Engineer: The target is the secondary thiamine-phosphate synthase enzyme from Campylobacterales: MTKITLETSYKTEMIDITEAVAHEVMRLGIRDGLCTVFTPHTTASIVLFEKTDPKLRRDFLSSLSRIAPADMNYESDDNTPAHIKATLCGPRIVVPVKDAQLYLGPWQAIFFCEFDGPRENREYVVQVIQ

The starting design is an 82-residue minibinder: SEELLKDFLDFMSESEQKIFFAFVQEKAKEYGGVEALTPEQFLEILKEFARKEESAEFAEYILELNIEELLELVRKYIKENQ

Modelled complex:
Amino acid sequence: MTKITLETSYKTEMIDITEAVAHEVMRLGIRDGLCTVFTPHTTASIVLFEKTDPKLRRDFLSSLSRIAPADMNYESDDNTPAHIKATLCGPRIVVPVKDAQLYLGPWQAIFFCEFDGPRENREYVVQVIQ
Amino acid sequence: SEELLKDFLDFMSESEQKIFFAFVQEKAKEYGGVEALTPEQFLEILKEFARKEESAEFAEYILELNIEELLELVRKYIKENQ
Repeated sequence: MTKITLETSYKTEMIDITEAVAHEVMRLGIRDGLCTVFTPHTTASIVLFEKTDPKLRRDFLSSLSRIAPADMNYESDDNTPAHIKATLCGPRIVVPVKDAQLYLGPWQAIFFCEFDGPRENREYVVQVIQ
Repeated sequence: SEELLKDFLDFMSESEQKIFFAFVQEKAKEYGGVEALTPEQFLEILKEFARKEESAEFAEYILELNIEELLELVRKYIKENQ
């Protein structure tokens, strides 16, 4: 399993990590299996999402903000909206590996989603399971 | 046109819209209020809003907009809702 760190600069941010993950899968040399990408944060998530239309990503984020509005009086002193959004999206994905390559559709990318940024040391883990 | 402001606000939830207008008015104070903003100052306020209250995706969208026209529409909206 490989731990990768990244910096986020906005309160909310979707970072395309597809190339970093694909590079790690190729480096590991496992030809066929399951690639897992997991983030150990309660305020960040890993998703597969459409990669070609930035309006879809903006619609996605605005929809999440309607589900967990920033200006509600939540009981917790923590950033409740960030925790809700991260939980709804989930901390991981699974992508098949064939010939040491991620089996992604032509419109899919792997995104690290920040919901409580900026952060200096966000983490995700890449692992290939045969 | 008024479609510009409508489209801009439609990216935000009702709660985000309230935060947006409060943010603009608060940040505009250092320039003498919303009426005194230049388009360049307004753009910097929008970028700061994107970082602190919205997203990197919203920051990219801002760069596609007619900032001068949006500023005029935001001024009108604030005036009509005082």

How does it sit?

Analyst: Every structure and binding change here is computed, drawn from a model's assessment of each variant's interface, and none is measured. The binder's Arg51 and Ala59 lie against target Tyr10, while the backbones of binder Arg51, Glu54 and Ala56 hydrogen-bond to the backbone of target Lys11 and Thr12. Binder Phe11, Glu57 and Tyr61 gather around Arg58 on a target helix. Further along, the backbones of binder Asp10 and Met12 bond to target Arg66, and binder Ser15 reaches target Asp71.

Engineer: What does D10N do, in the binder's first helix?

Analyst: It is predicted to boost binding. Asn10 keeps the backbone hydrogen bond that Asp10 makes to target Arg66, so the contacts don't explain why a neutral amide does better than an acid. This mutant becomes the template, the design on which further mutations are made.

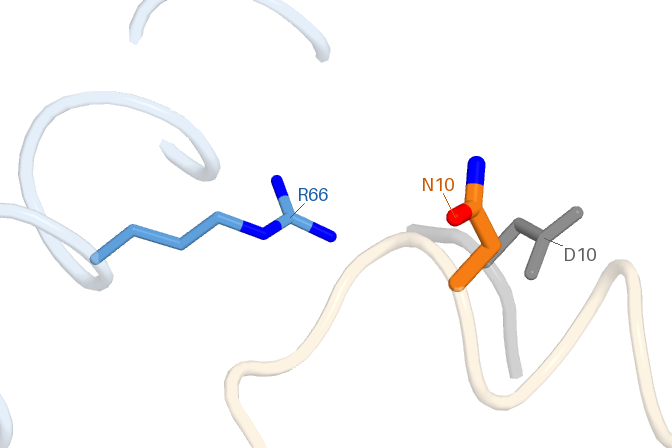
D10N beside target Arg66, with the old side chain gray, the new one orange and the target's residues blue. Here and below, any dashes link polar atoms that lie close in one sampled model; only those that persist from model to model count as bonds in the text.

Engineer: And S13W together with R51F?

Analyst: The pair is predicted to diminish binding sharply. In the template, the binder's loop residue Ser13 rests against target Arg66, and its Arg51 against target Tyr10. The mutant has no reliable placement on the target. Either aromatic ring might crowd its site, so the template stays.

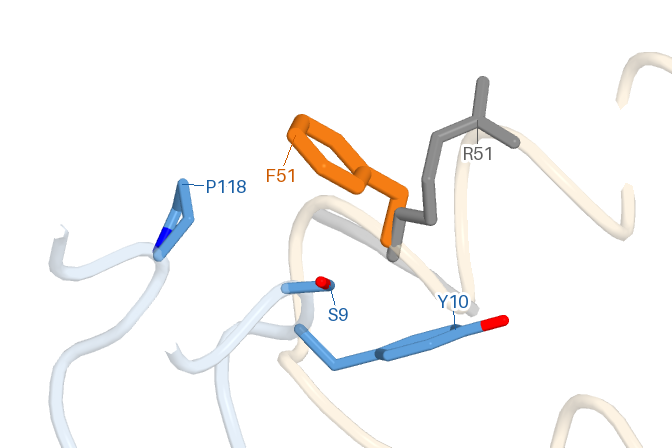
R51F laid onto the earlier pose, with target Ser9, Tyr10 and Pro118.

Engineer: What about K52Q, in the third helix?

Analyst: That is predicted to diminish binding greatly. Binder Lys52 only grazes target Lys11, yet with a neutral glutamine there, no convincing complex emerges. So faint a contact doesn't account for the loss. Lys52 is kept.

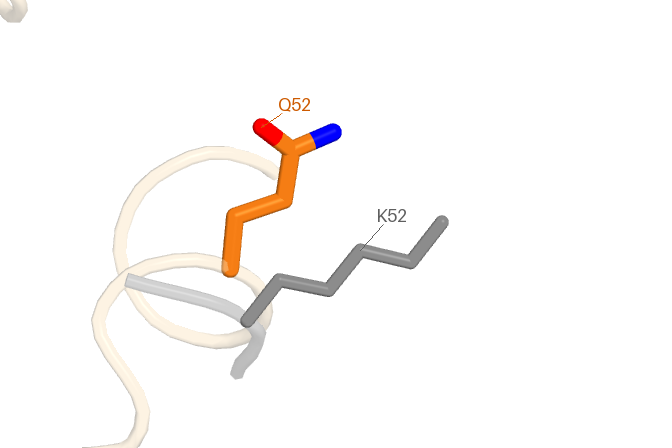
K52Q, with no target residue close enough to be drawn.

Engineer: How does N10S fare with I19R?

Analyst: Together they are predicted to diminish binding severely. Binder Asn10 bonds to target Arg66 through its backbone, and binder Ile19 just brushes target Ala70 and Asp71. The mutant's position becomes uncertain. Serine could loosen the first helix, or arginine could disturb packing around the second; neither is adopted.

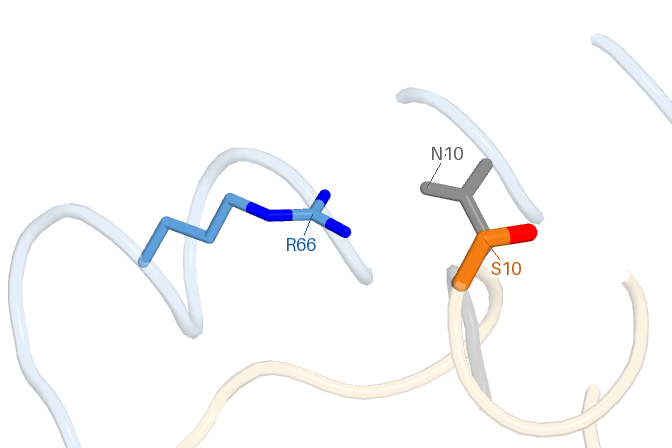
N10S laid onto the earlier pose, beside target Arg66.

Engineer: Take S15D and E16K, neighbours in the second helix.

Analyst: They are predicted to diminish binding by a wide margin. Binder Ser15 hydrogen-bonds to target Asp71, while binder Glu16 lies at the fringe of target Ser65 and Ala70. With an acid added and the adjacent charge reversed, the binder has no settled pose. This mutant can't show which change matters, and both are dropped.

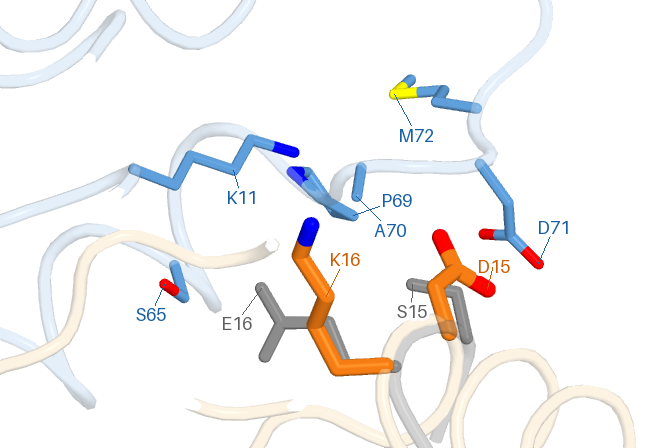
S15D and E16K laid onto the earlier pose, with target Lys11, Ser65, Pro69, Ala70, Asp71 and Met72.

Engineer: What happens with R51I and A59E?

Analyst: This combination is also predicted to diminish binding heavily. Binder Arg51 and Ala59 both touch target Tyr10, and the mutant cannot be placed with confidence. A branched isoleucine or a larger, charged glutamate might fit poorly beside that ring. The template is unchanged.

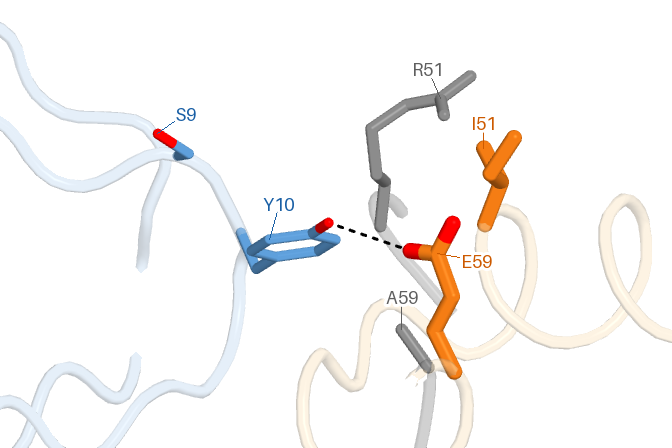
R51I and A59E near target Ser9 and Tyr10.

Engineer: And E54L with L73H?

Analyst: These are predicted to boost binding. At the end of the binder's third helix, Leu54 keeps Glu54's backbone pairing with target Thr12 and adds another hydrogen bond from its backbone to that residue. Binder position 73, in the fifth helix, has no lasting target contact as leucine or histidine. Better backbone seating may explain the gain, but neither mutation can be credited alone. Both enter the template.

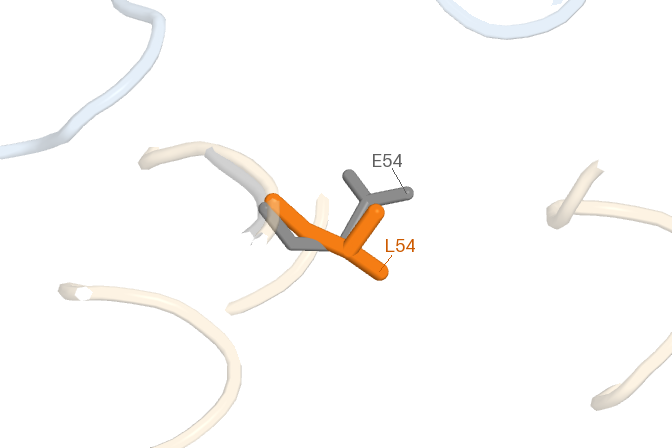
E54L, with no target residue near enough to be drawn.

Engineer: What does F11H do in the first helix?

Analyst: F11H is predicted to boost binding. Binder His11 lies against target Arg58 as the phenylalanine does, and elsewhere binder Lys18 gains a salt bridge with target Asp71. The smaller, more polar ring may let the binder settle a little differently, bringing those opposite charges together. His11 is carried forward.

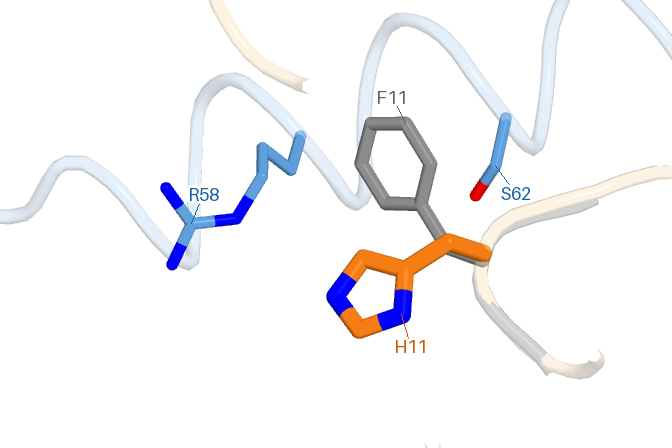
F11H beside target Arg58 and Ser62.

Engineer: How about S55A with A56V?

Analyst: The two are predicted to diminish binding drastically. The binder's loop residue Ser55 rests on target Thr12. Binder Ala56, opening the fourth helix, nestles against target Tyr10 and Glu13 and pairs backbones with Thr12. No dependable pose remains. Valine's branching could obstruct that close approach, though the lost serine hydroxyl may also count. Neither is kept.

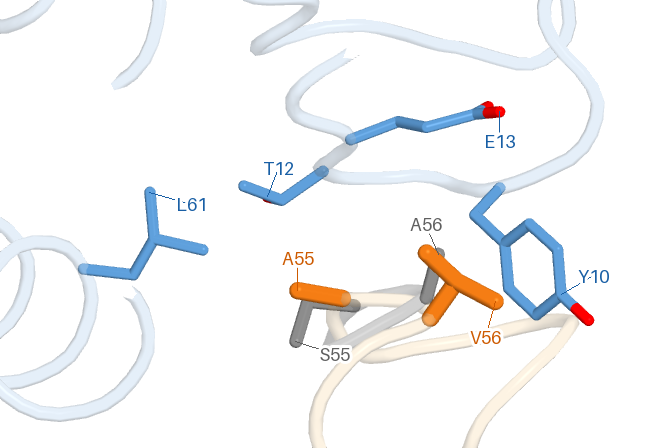
S55A and A56V among target Tyr10, Thr12, Glu13 and Leu61.

Engineer: What about S15D by itself?

Analyst: Predicted binding is essentially unchanged. In the current template, binder Ser15 bonds to the backbone of target Ala70 and touches target Asp71. Asp15 preserves both and adds contact with target Pro69 and Ala70, but puts its negative charge near Asp71, so the effects may cancel. That casts suspicion on E16K in the earlier pair, although the template has since changed. Ser15 stays.

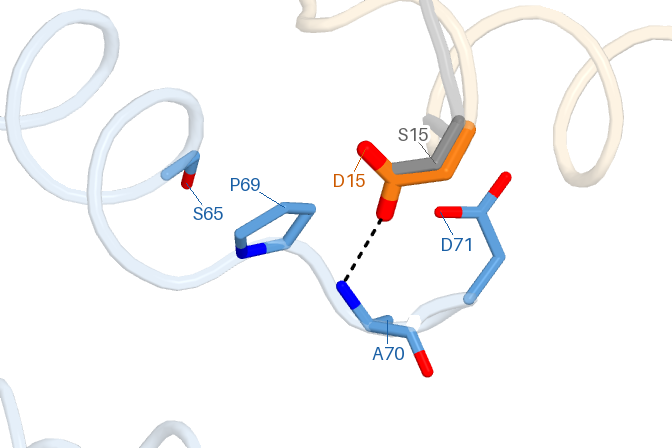
S15D with target Ser65, Pro69, Ala70 and Asp71.

Engineer: And E57M, in the fourth helix?

Analyst: On its own, it is predicted to diminish binding steeply. Binder Glu57 hydrogen-bonds to the backbone of target Met14 and lies against target Met14, Arg58 and Leu61. With methionine, the docking becomes unreliable. Methionine has similar reach but no carboxylate, which suggests that this polar anchor matters. Glu57 is retained.

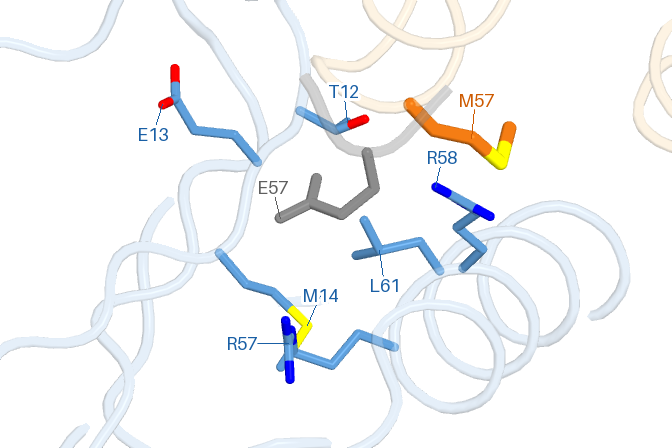
E57M amid target Thr12, Glu13, Met14, Arg57, Arg58 and Leu61.

Engineer: What comes of N10D with A50W?

Analyst: They are predicted to diminish binding substantially. Binder Asn10 has its backbone bond to target Arg66, and binder Ala50 skims target Tyr10; the mutant lacks a credible pose. The reversion undoes an earlier gain, but the starting design docks with Asp10, so the bulky tryptophan plausibly contributes. Both are set aside.

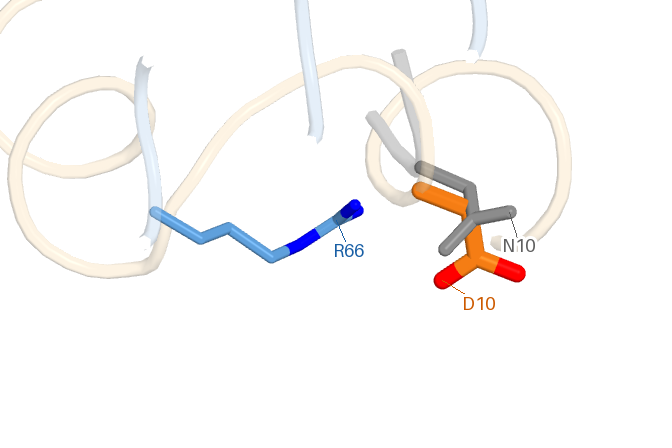
N10D next to target Arg66.

Engineer: And A56P with E57K?

Analyst: That mutant is predicted to diminish binding profoundly, and its placement is unresolved. Proline has no backbone amide hydrogen, which could break binder Ala56's pairing with target Thr12. Lysine removes the binder carboxylate that bonds to target Met14 and brings positive charge toward target Arg58. Either might be enough, and the template stands.

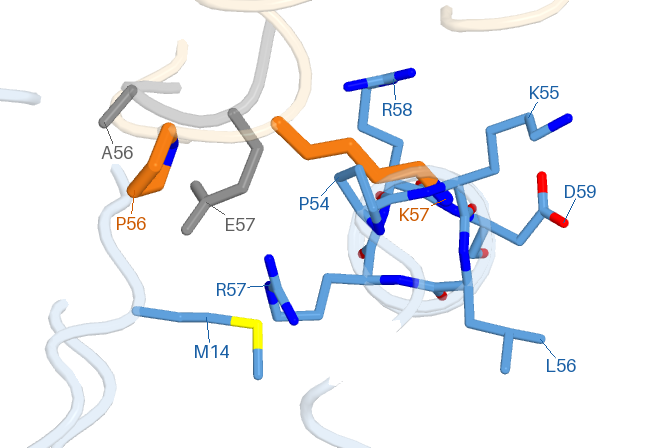
A56P and E57K laid onto the earlier pose, with target residues including Met14, Arg57 and Arg58.

Engineer: What does A50S do in the third helix?

Analyst: It is predicted to leave binding about the same. Binder Ser50 makes only glancing contact with target Tyr10, just as alanine does. A small hydroxyl seems to fit at this edge without adding anything, so Ala50 remains.

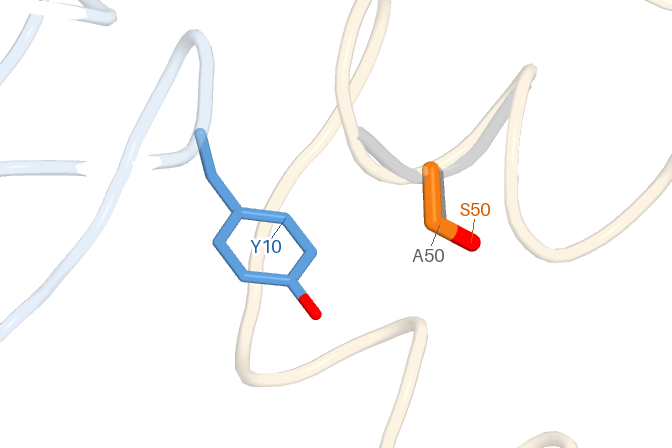
A50S near target Tyr10.

Engineer: And R51K, one position along?

Analyst: No real change in binding is predicted. Binder Lys51 keeps arginine's contact with target Tyr10 and its backbone bond to target Lys11, and also touches target Ser9. Arginine's particular head group appears dispensable, but the template keeps it.

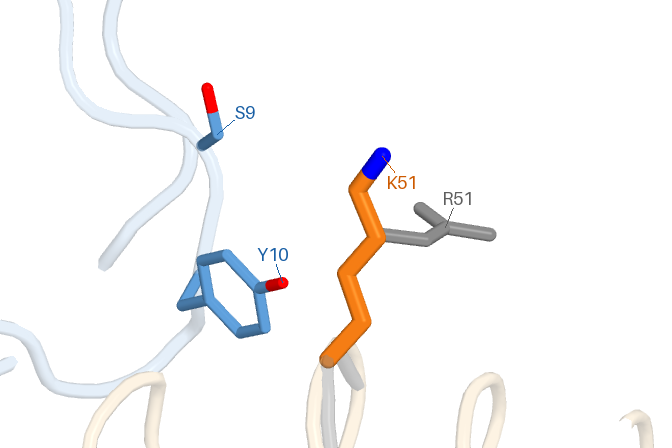
R51K alongside target Ser9 and Tyr10.

Engineer: How do E16A and A59K fare together?

Analyst: They are predicted to diminish binding markedly. Binder Glu16 now hydrogen-bonds to target Ser65, which an alanine side chain cannot do, and lysine puts a long, charged chain where binder Ala59 meets target Tyr10. No trustworthy complex results. Both positions have figured in earlier losses, always alongside another mutation, so the cause stays open. Neither change is retained.

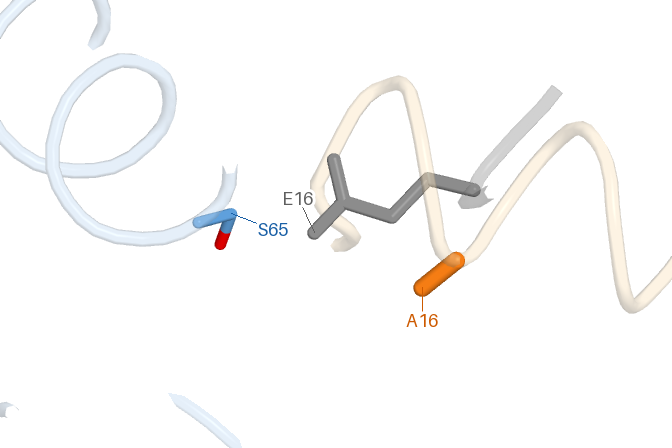
E16A beside target Ser65.

Engineer: What about S55A alone?

Analyst: It is predicted to diminish binding, though less than when paired with A56V. Binder Ala55 still rests on target Thr12, but the distant salt bridge between binder Lys18 and target Asp71 disappears. Serine may shape the loop in a way that positions the whole binder, and the comparison suggests valine adds harm of its own. Ser55 stays.

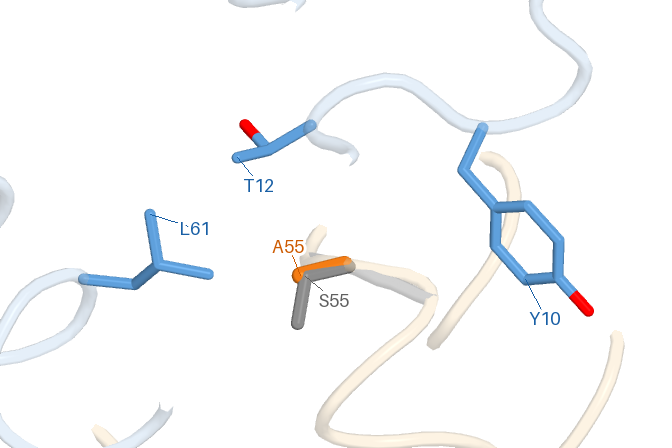
S55A with target Tyr10, Thr12 and Leu61.

Engineer: And R51L?

Analyst: Predicted binding holds about level. Binder Leu51 maintains the contact with target Tyr10 and the backbone bond to target Lys11, so positive charge seems unnecessary here. The earlier losses involving phenylalanine and isoleucine could reflect their shapes or their partner mutations. The template keeps Arg51.

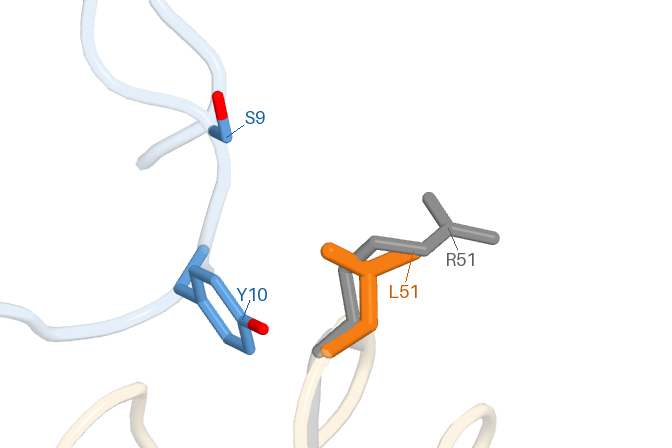
R51L next to target Ser9 and Tyr10.

Engineer: Which design comes out best overall?

Analyst: The template carrying D10N, F11H, E54L and L73H, with a confidently modelled interface and predicted binding far better than the start: SEELLKDFLNHMSESEQKIFFAFVQEKAKEYGGVEALTPEQFLEILKEFARKELSAEFAEYILELNIEELLEHVRKYIKENQ

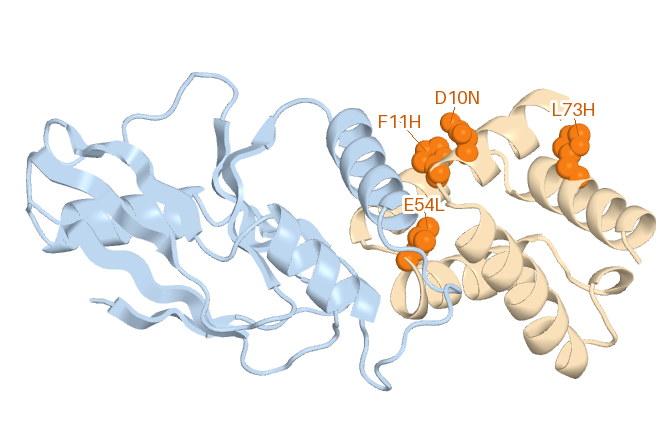
The whole final complex, with the target pale blue, the binder pale orange and side chains that differ from the start as orange spheres.

Engineer: So what does this target want from a binder?

Analyst: The predictions favor close backbone pairing with the target's Lys11 and Thr12, supplied by binder positions 51, 54 and 56, with binder Glu53 forming a salt bridge to that lysine. In this part of the binder they favor serine at 55, a small alanine at 56 and, above all, glutamate at 57 to bond with the target's Met14 backbone. Position 51 accepts arginine, lysine or leucine against target Tyr10, and position 50 accepts alanine or serine. Leu54 and His73 are supported only as a pair.

Along the target's helix and the following loop, the predictions favor binder Asn10 near target Arg66 and binder His11 against target Arg58. The best design also has binder Glu16 bonding to target Ser65 and binder Lys18 bridging to target Asp71, a link that appears with one predicted gain and vanishes with one loss.

The clearest things to avoid in the binder are methionine at 57, alanine at 55 and glutamine at 52, the last despite how little that position touches. With less certainty, since the evidence comes from paired mutations, the predictions argue against valine or proline at 56, lysine at 57, bulky rings at 13, 50 or 51, long charged side chains at 59, and giving up Glu16.